The binder covers a helix and the neighbouring strand edge on the small ribosomal subunit protein bS6c. The helix carries several lysines around a leucine and an alanine, and a short loop joins it to the strand, which offers aliphatic side chains and an exposed backbone.

Target sequence: MKQILKTNSYESMVILSSQCTETELKTIALSYAKQLKKLGASDISVISRGRRDFAYPAKNSKTGYFVEMYFNCSPQILPNYETKLKLDKNVIRSLITNLKKN

Starting design, a minibinder of 94 residues: PSLAEAEAILDDIEDGLMEALFEAAGSEPGVFRFPDSSPAGKLATAFWKEYQATSDIKKKARILIKSLKKLKKLDPKQAKAANRLMARARKLIN

Structure prediction before any mutation:
């Protein structure tokens, strides 16, 4: 008997260091999209929102590059993805939001 | 090359293929979309299914070459990059 695997829609807001070049930003964003795809996520979108100011400074920086990622996945893959974000020196902040509640 | 070296080479080629597929899927300024129903999304899904089904280095290299040929048809602007990745994969077969 097969179980239906639950998938949810998520938004991942990733704020990257203002010290990154445009080439580095694209590479980093695609690297995370690739990791999500390998972990089983589907319908992945990556949207650059550009440089924006923080509501208050973080790490003595008032700006960062905002990248929104949208994807569907099983919640079970999120800890792996979140760990990679936390260990990345180029990531100032990240937030994952469940876009659909059951 | 050793088993570990061959696996690292395969991983590097796979990374290049996946990056190219994300580029092919709809690179608009500031927006990349990778729907599973898109041509690039379908190629990626088919590739990953075959690739995960084997541990044989030579079979993996052949699957990479097959997928890179499909990438060239999908996005001819990436043919030079695809050819470089295929050449690396061919060395693992010969």
């Amino acid at each position: 008997m097969k179980q239906i695997l639950k998938t949810n829609s998520y938004e991942s807001m990733v704020i990257l260091s203002s010290q990154c070049t445009e080439t580095e930003l694209k590479t980093i964003a695609l690297s995370y999209a690739k990791q999500l795809k390998k972990l089983g996520a589907s319908d992945i979108s990556v949207i650059s929102r550009g440089r924006r100011d923080f509501a208050y400074p973080a790490k003595n920086s008032k700006t960062g590059y905002f990248v929104e990622m949208y994807f569907n996945c099983s919640p079970q893959i999120l800890p792996n993805y979140e760990t990679k974000l936390k260990l990345d020196k180029n990531v100032i902040r990240s937030l994952i939001t469940n876009l659909k509640k059951n | 090359p050793s088993l570990a070296e061959a696996e690292a080479i395969l991983d590097d080629i796979e990374d290049g293929l996946m990056e190219a597929l994300f580029e092919a899927a709809g690179s608009e300024p500031g927006v990349f979309r990778f729907p599973d129903s898109s041509p690039a999304g379908k190629l990626a899904t088919a590739f990953w299914k075959e690739y995960q089904a084997t541990s044989d280095i030579k079979k993996k290299a052949r699957i990479l070459i097959k997928s890179l040929k499909k990438l060239k048809k999908l996005d001819p602007k990436q043919a030079k990059a695809a050819n470089r990745l295929m050449a690396r994969a061919r060395k693992l077969i010969n």

The binder's first helix lies against the target helix, its strand pairs with target residues I44 to S48, and its second helix reaches target K38. All structures and outcomes here are computed, and none has been tested by experiment.

Trial 1 applies V31P + D36E to the starting design. Binder V31, in the strand, rests against target I47. Binder D36, in the following loop, forms a salt bridge with target K37, touches S42 and makes a backbone hydrogen bond to D43, despite their like charges. The variant is inferior by the score, and the model cannot place it reliably. Proline may distort the strand and glutamate may be too long for the loop, but the effects are not separated.

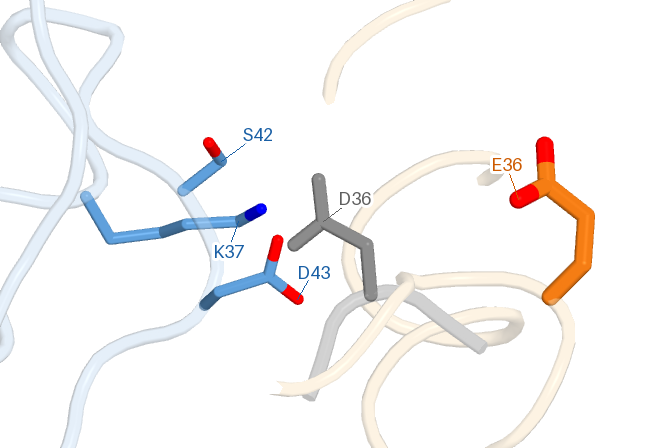
D36E is overlaid on the earlier pose, with the old side chain gray, the new one orange, and target K37, S42 and D43 blue. Here and below, any dashes link polar atoms that lie close in one sampled model; the discussion ignores those that don't recur across predictions.

Trial 2 makes D36V alone, removing the carboxylate that pairs with target K37. Computed binding goes down, and no dependable complex emerges. The salt bridge is probably worth more than any relief from repulsion by target D43, although a branched valine could also strain the loop.

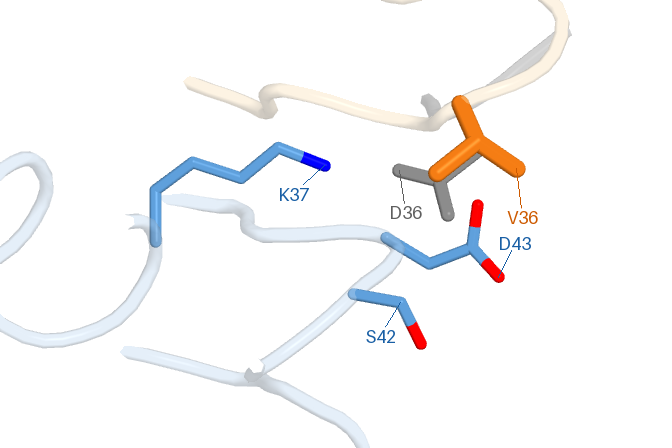
D36V is overlaid on the earlier pose beside target K37, S42 and D43.

Trial 3 combines D15E + F32N. Binder D15, in the first helix, pairs with target K34 and K38, while F32, in the strand, lies against target K26, L30 and V46. The pair is predicted to weaken binding and leaves the binder's position uncertain. A small, polar asparagine would plausibly cover this nonpolar patch poorly, though the longer acid may contribute.

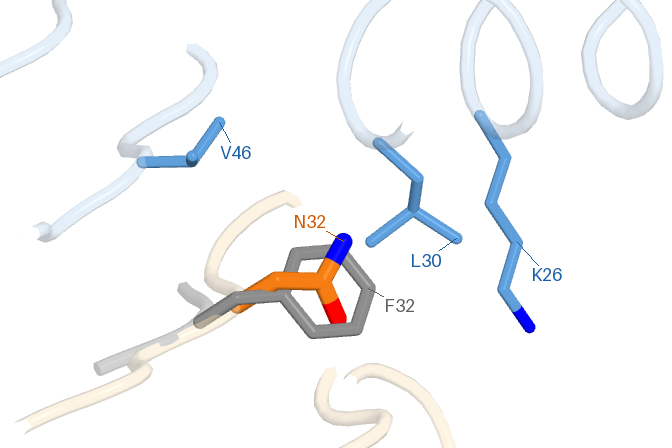
F32N is shown with target K26, L30 and V46.

In trial 4, M18D + F22V alters the first helix, where M18 lies along target K34 and K37, and F22 covers target L30, A33 and K34. The variant is less likely to bind, by the model, which finds no convincing arrangement. Both replacements shorten a side chain and one adds charge, so lost hydrophobic contact is a likely cause.

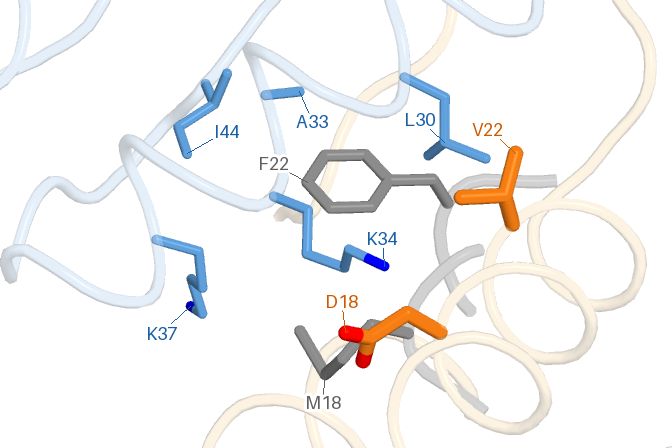
M18D + F22V is shown with target L30, A33, K34, K37 and I44.

Trial 5 tests E19N + D36E. Binder E19 only grazes target K34 from the first helix, whereas D36 holds the salt bridge to target K37. The combination is predicted to be harmful, and its contacts cannot be assigned. Suspicion falls on D36E, shared with trial 1, but neither trial isolates it.

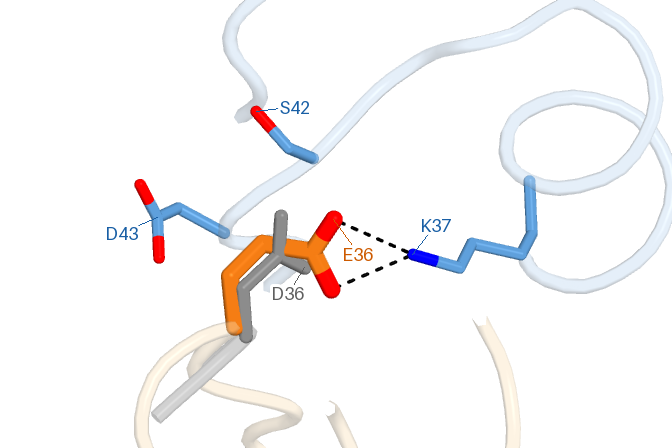
D36E is shown near target K37, S42 and D43.

Trial 6 introduces F32W + Q52D. Binder F32 contacts target K26, L30 and V46, while Q52, in the second helix, has no lasting partner on the target. The variant is superior by the score and becomes the running best, carrying both replacements forward. W32 keeps the same neighbours and the backbone hydrogen bond with target V46, and D52 makes no steady contact. The larger ring may cover the patch more fully, or the added negative charge may suit the lysine-rich surface.

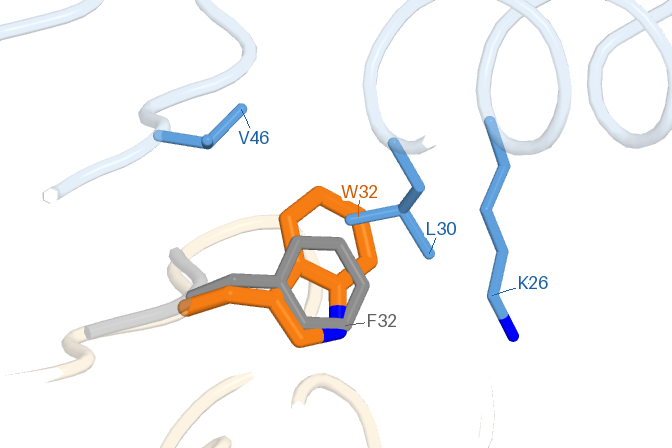
F32W is shown against target K26, L30 and V46.

Trial 7 makes F34R + P35V at the end of the binder's strand. F34 touches target K37 and I44 and pairs with the I44 backbone, and P35 brushes target D43 and I44. Computed binding goes down sharply, with no reliable placement. Arginine may be repelled by target K37, and losing proline may loosen the loop.

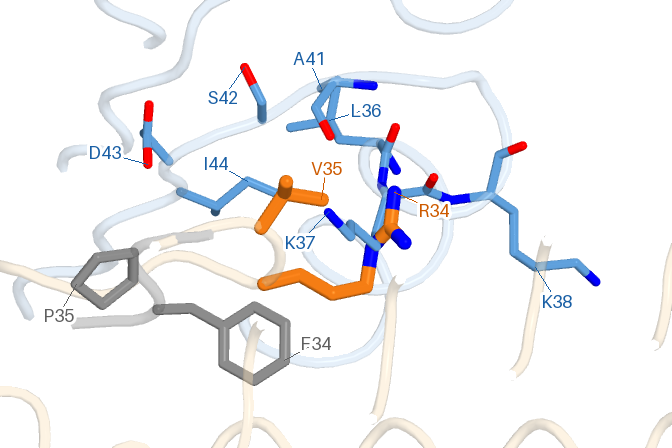
F34R + P35V is overlaid on the earlier pose with target L36, K37, K38, A41, S42, D43 and I44.

Trial 8 makes E14Q in the first helix, where the glutamate forms a salt bridge with target K38. This is predicted to weaken binding greatly, and the model settles on no clear complex. Glutamine has nearly the shape of glutamate, so the negative charge appears to be what matters.

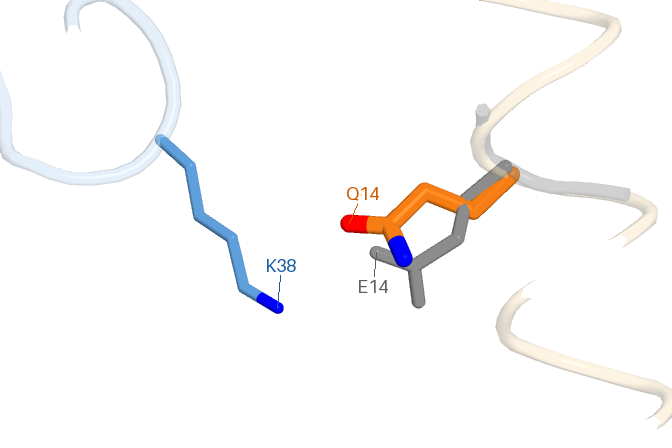
E14Q is shown beside target K38.

Trial 9 pairs M18R + F34Y. Both old side chains lean on target K37, with M18 also meeting target K34 and F34 meeting target I44. The variant is far inferior by the score, and its position is unresolved. Arginine among lysines is a plausible liability, though the tyrosine hydroxyl may also fit poorly.

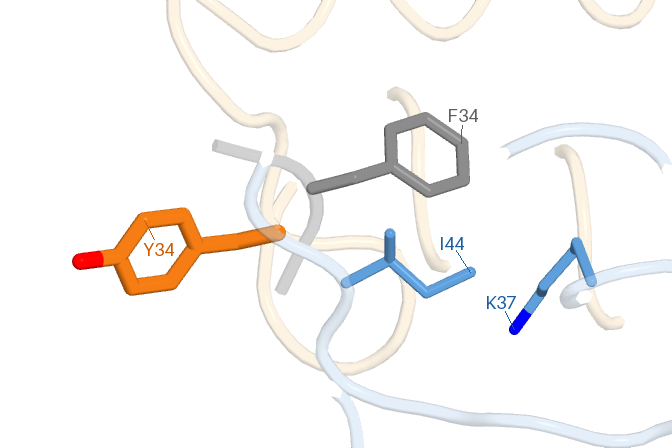
F34Y is overlaid on the earlier pose with target K37 and I44.

In trial 10, E14D + F34K changes the acid paired with target K38 and the ring against target K37 and I44. By the model, the variant is much less likely to bind and has no trustworthy bound structure. Aspartate may fall short of its partner, while the new lysine would bring positive charge near target K37.

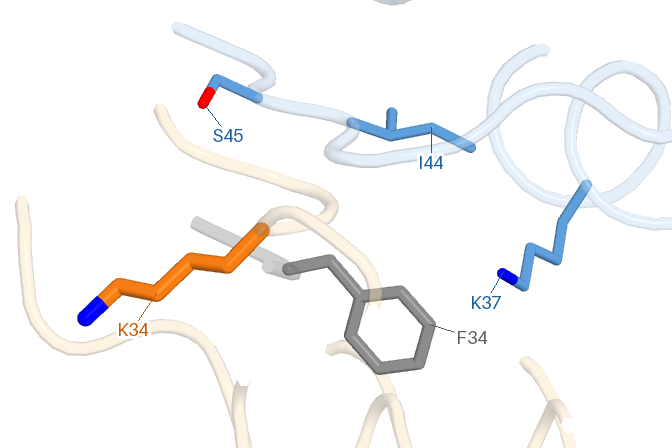
F34K is overlaid on the earlier pose with target K37, I44 and S45.

Trial 11, D36R, reverses the charge of the loop residue that engages target K37, S42 and D43. The replacement is predicted to be very harmful, and no credible interface remains. Arginine could in principle pair with target D43, but its bulk and its repulsion by K37 probably outweigh that.

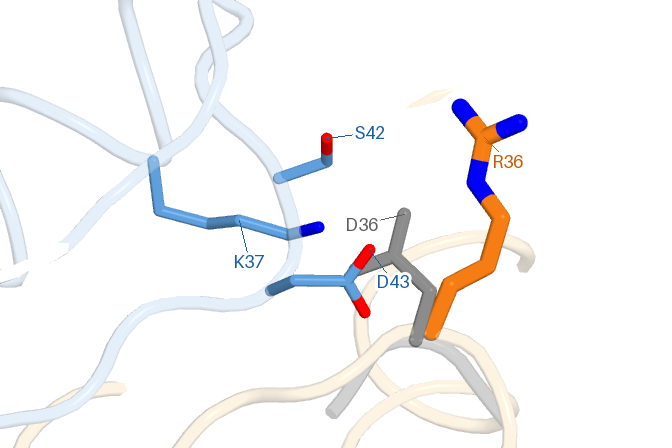
D36R is overlaid on the earlier pose near target K37, S42 and D43.

Trial 12 makes M18I + F22R. In the running best, M18 meets target K34 and K37, and F22 sits among target L30, A33, K34 and I44. Computed binding goes down. I18 only skims target L30, and R22 finds no stable partner. The binder appears to shift: its D15 and D52 now pair with target K26 and K34 respectively, while its E23 loses target K26 and its W48 loses target K38. The original hydrophobic pair may keep the helices in register.

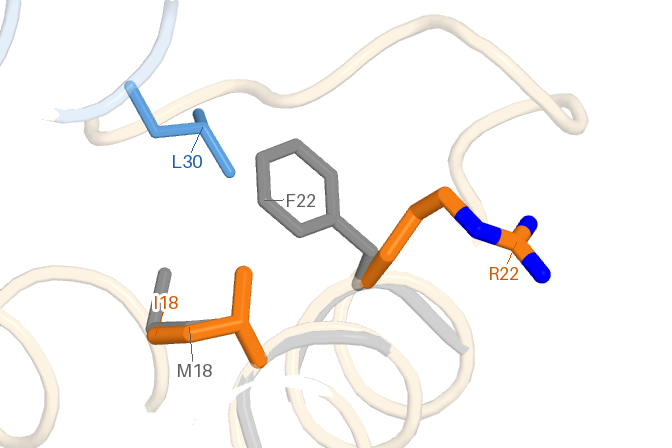
M18I + F22R is shown with target L30, the old binder overlaid on the new pose.

Trial 13 makes D15Q, at a first-helix position that in the running best rests against target K34 without a salt bridge. The replacement is predicted to strengthen binding greatly and joins the running best. Q15 hydrogen-bonds to the backbone of target T27 and touches S31. Elsewhere, binder A44 meets target K37 and binder D52 pairs with target K38. The longer, neutral amide can donate a hydrogen bond that aspartate cannot, which may help seat both binder helices.

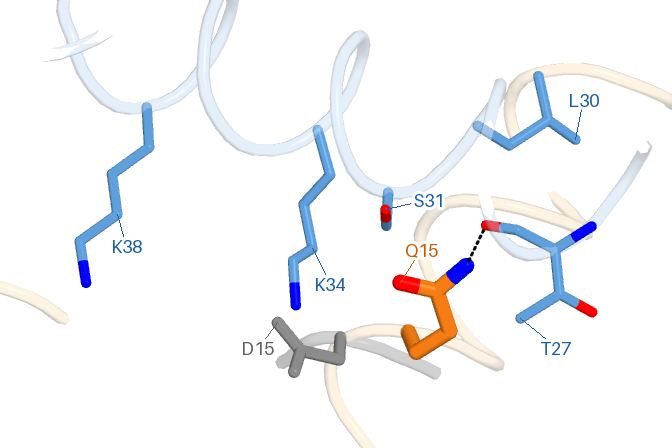
D15Q is shown with target T27, L30, S31, K34 and K38.

Trial 14 tests D36E alone, lengthening the acid that pairs with target K37 and hydrogen-bonds with target D43. The variant is far inferior by the score and cannot be placed with confidence. Since the charge is unchanged, the loop seems to need the shorter reach of aspartate.

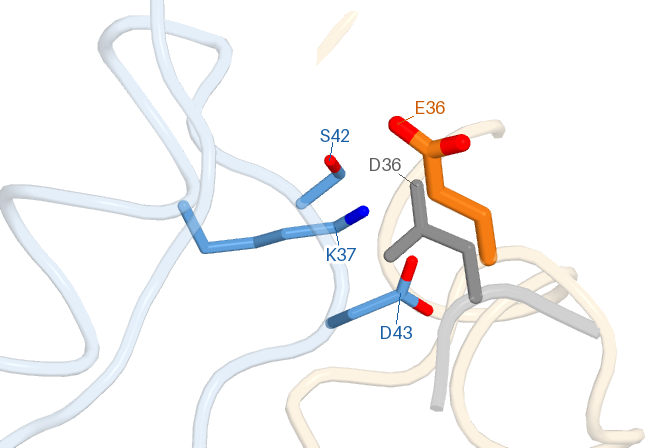
D36E is overlaid on the earlier pose alongside target K37, S42 and D43.

Trial 15 applies P1N + Q15D. Binder P1 has no regular contact with the target, whereas Q15 engages target T27 and S31. Computed binding goes down steeply. N1 remains unengaged and D15 gains a salt bridge with target K34, but binder F34 and A44 both lose target K37. The return to aspartate is the likelier cause, as it mirrors trial 13, and it suggests that a new salt bridge need not repay lost packing.

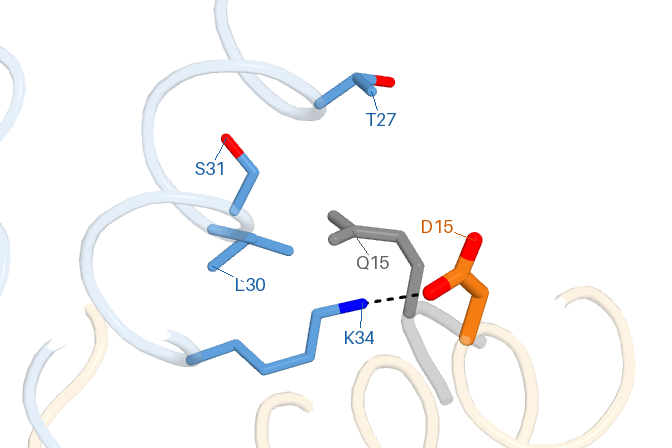
Q15D is shown with target T27, L30, S31 and K34.

Trial 16, M18E, puts an acid in place of the methionine lying along target K34 and K37. It is predicted to be very harmful. E18 touches target L30 and pairs with neither lysine. Binder Q15 trades its bond to the backbone of target T27 for one to the side chain and loses S31, and binder F22 loses target A33. Lysine has a long hydrocarbon stem, and this position seems suited to covering those stems.

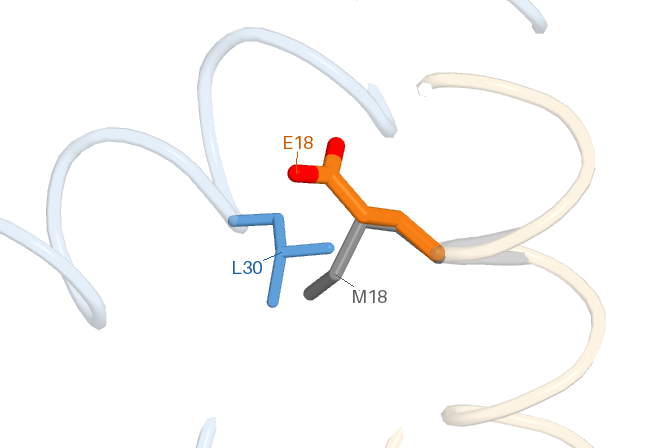
M18E is shown with target L30, the old binder overlaid on the new pose.

Trial 17 makes Q15S, shortening the side chain that reaches target T27 and S31. The variant is much less likely to bind, by the model. S15 hydrogen-bonds to target K34 instead, binder M18 and A44 lose target K37, and binder D52 loses target K38. Removing the charge at position 15 is apparently not enough without the length of glutamine.

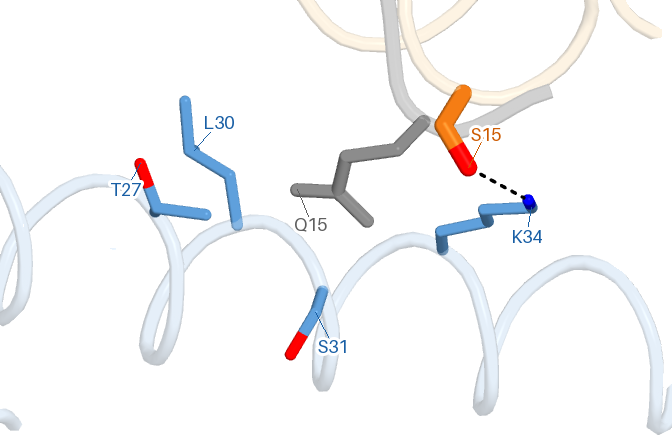
Q15S is shown with target T27, L30, S31 and K34.

Trial 18 combines F34G + D36S, changing the ring against target K37 and I44 and the acid that engages target K37, S42 and D43. This is predicted to weaken binding severely, and no well-defined complex results. Target K37 would lose both a nonpolar neighbour and a charge partner, and glycine may also loosen the strand.

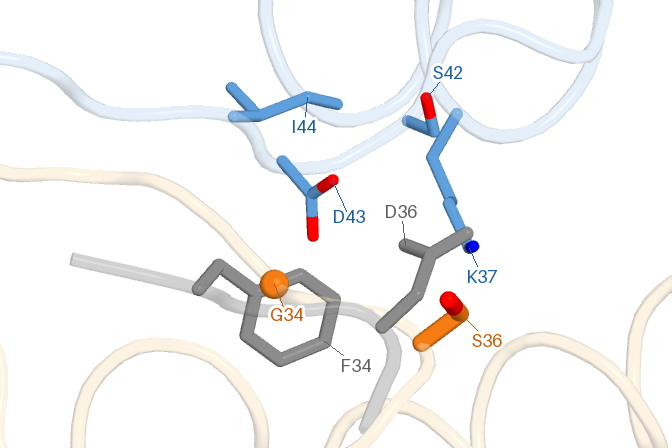
F34G + D36S is overlaid on the earlier pose with target K37, S42, D43 and I44.

Trial 19 makes F34L + D52N. Binder F34 lies against target K37 and I44, and D52 forms a salt bridge with target K38. Computed binding goes up, and the variant becomes the running best. L34 keeps the backbone pairing with target I44 without the ring's side-chain contacts, and N52 hydrogen-bonds to the backbone of target K38. Binder F22 now reaches target I44, and binder D11 gains a salt bridge and a hydrogen bond with target K34. A smaller hydrophobic residue may let the first helix settle closer, but either replacement could be responsible.

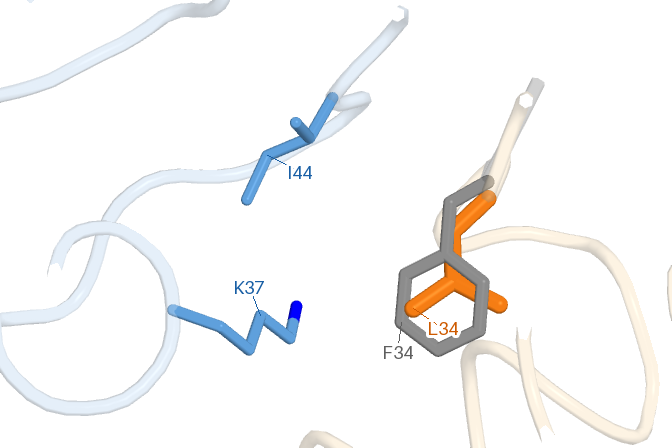
F34L is shown with target K37 and I44.

The best design overall carries D15Q + F32W + F34L + Q52N. It is far superior to the start by the score, and its interface is predicted with confidence.

Final sequence: PSLAEAEAILDDIEQGLMEALFEAAGSEPGVWRLPDSSPAGKLATAFWKEYNATSDIKKKARILIKSLKKLKKLDPKQAKAANRLMARARKLIN

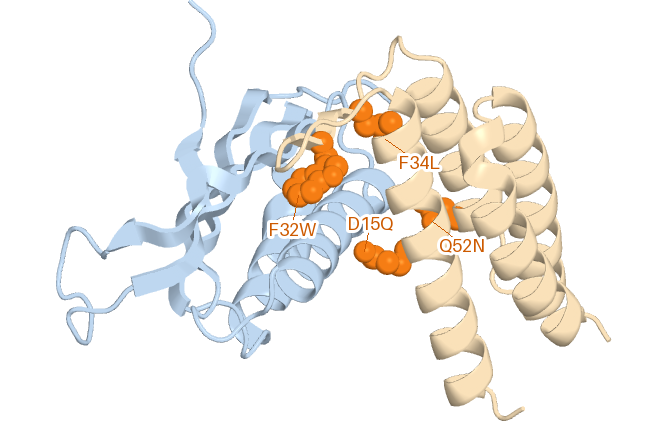
The final complex is shown with the target pale blue, the binder pale orange, and side chains that differ from the start as orange spheres.

Against this target, the predictions favor a binder strand whose positions 30, 32 and 34 pair with the backbone of target S48, V46 and I44, beside a hydrophobic centre. That centre uses a large aromatic at binder position 32, phenylalanine at 22 over target L30 and A33, and methionine at 18 along the stems of target K34 and K37. Leucine or phenylalanine serves at binder position 34. The preferences at 22, 32 and 34 rest on combined replacements and are therefore less certain.

Around the centre, the predictions favor polar side chains of particular length and charge: glutamate at binder position 14 for the target's lysines, glutamine at 15 to reach the backbone of target T27, and aspartate at 36 between target K37 and D43. They disfavor charged or much smaller residues in the hydrophobic centre, loss of the charge at 14, a shorter side chain at 15, and every tested substitute at 36. Although the surface is rich in lysine, they favor acids only at certain positions, and argue against aspartate at 15 and glutamate at 18.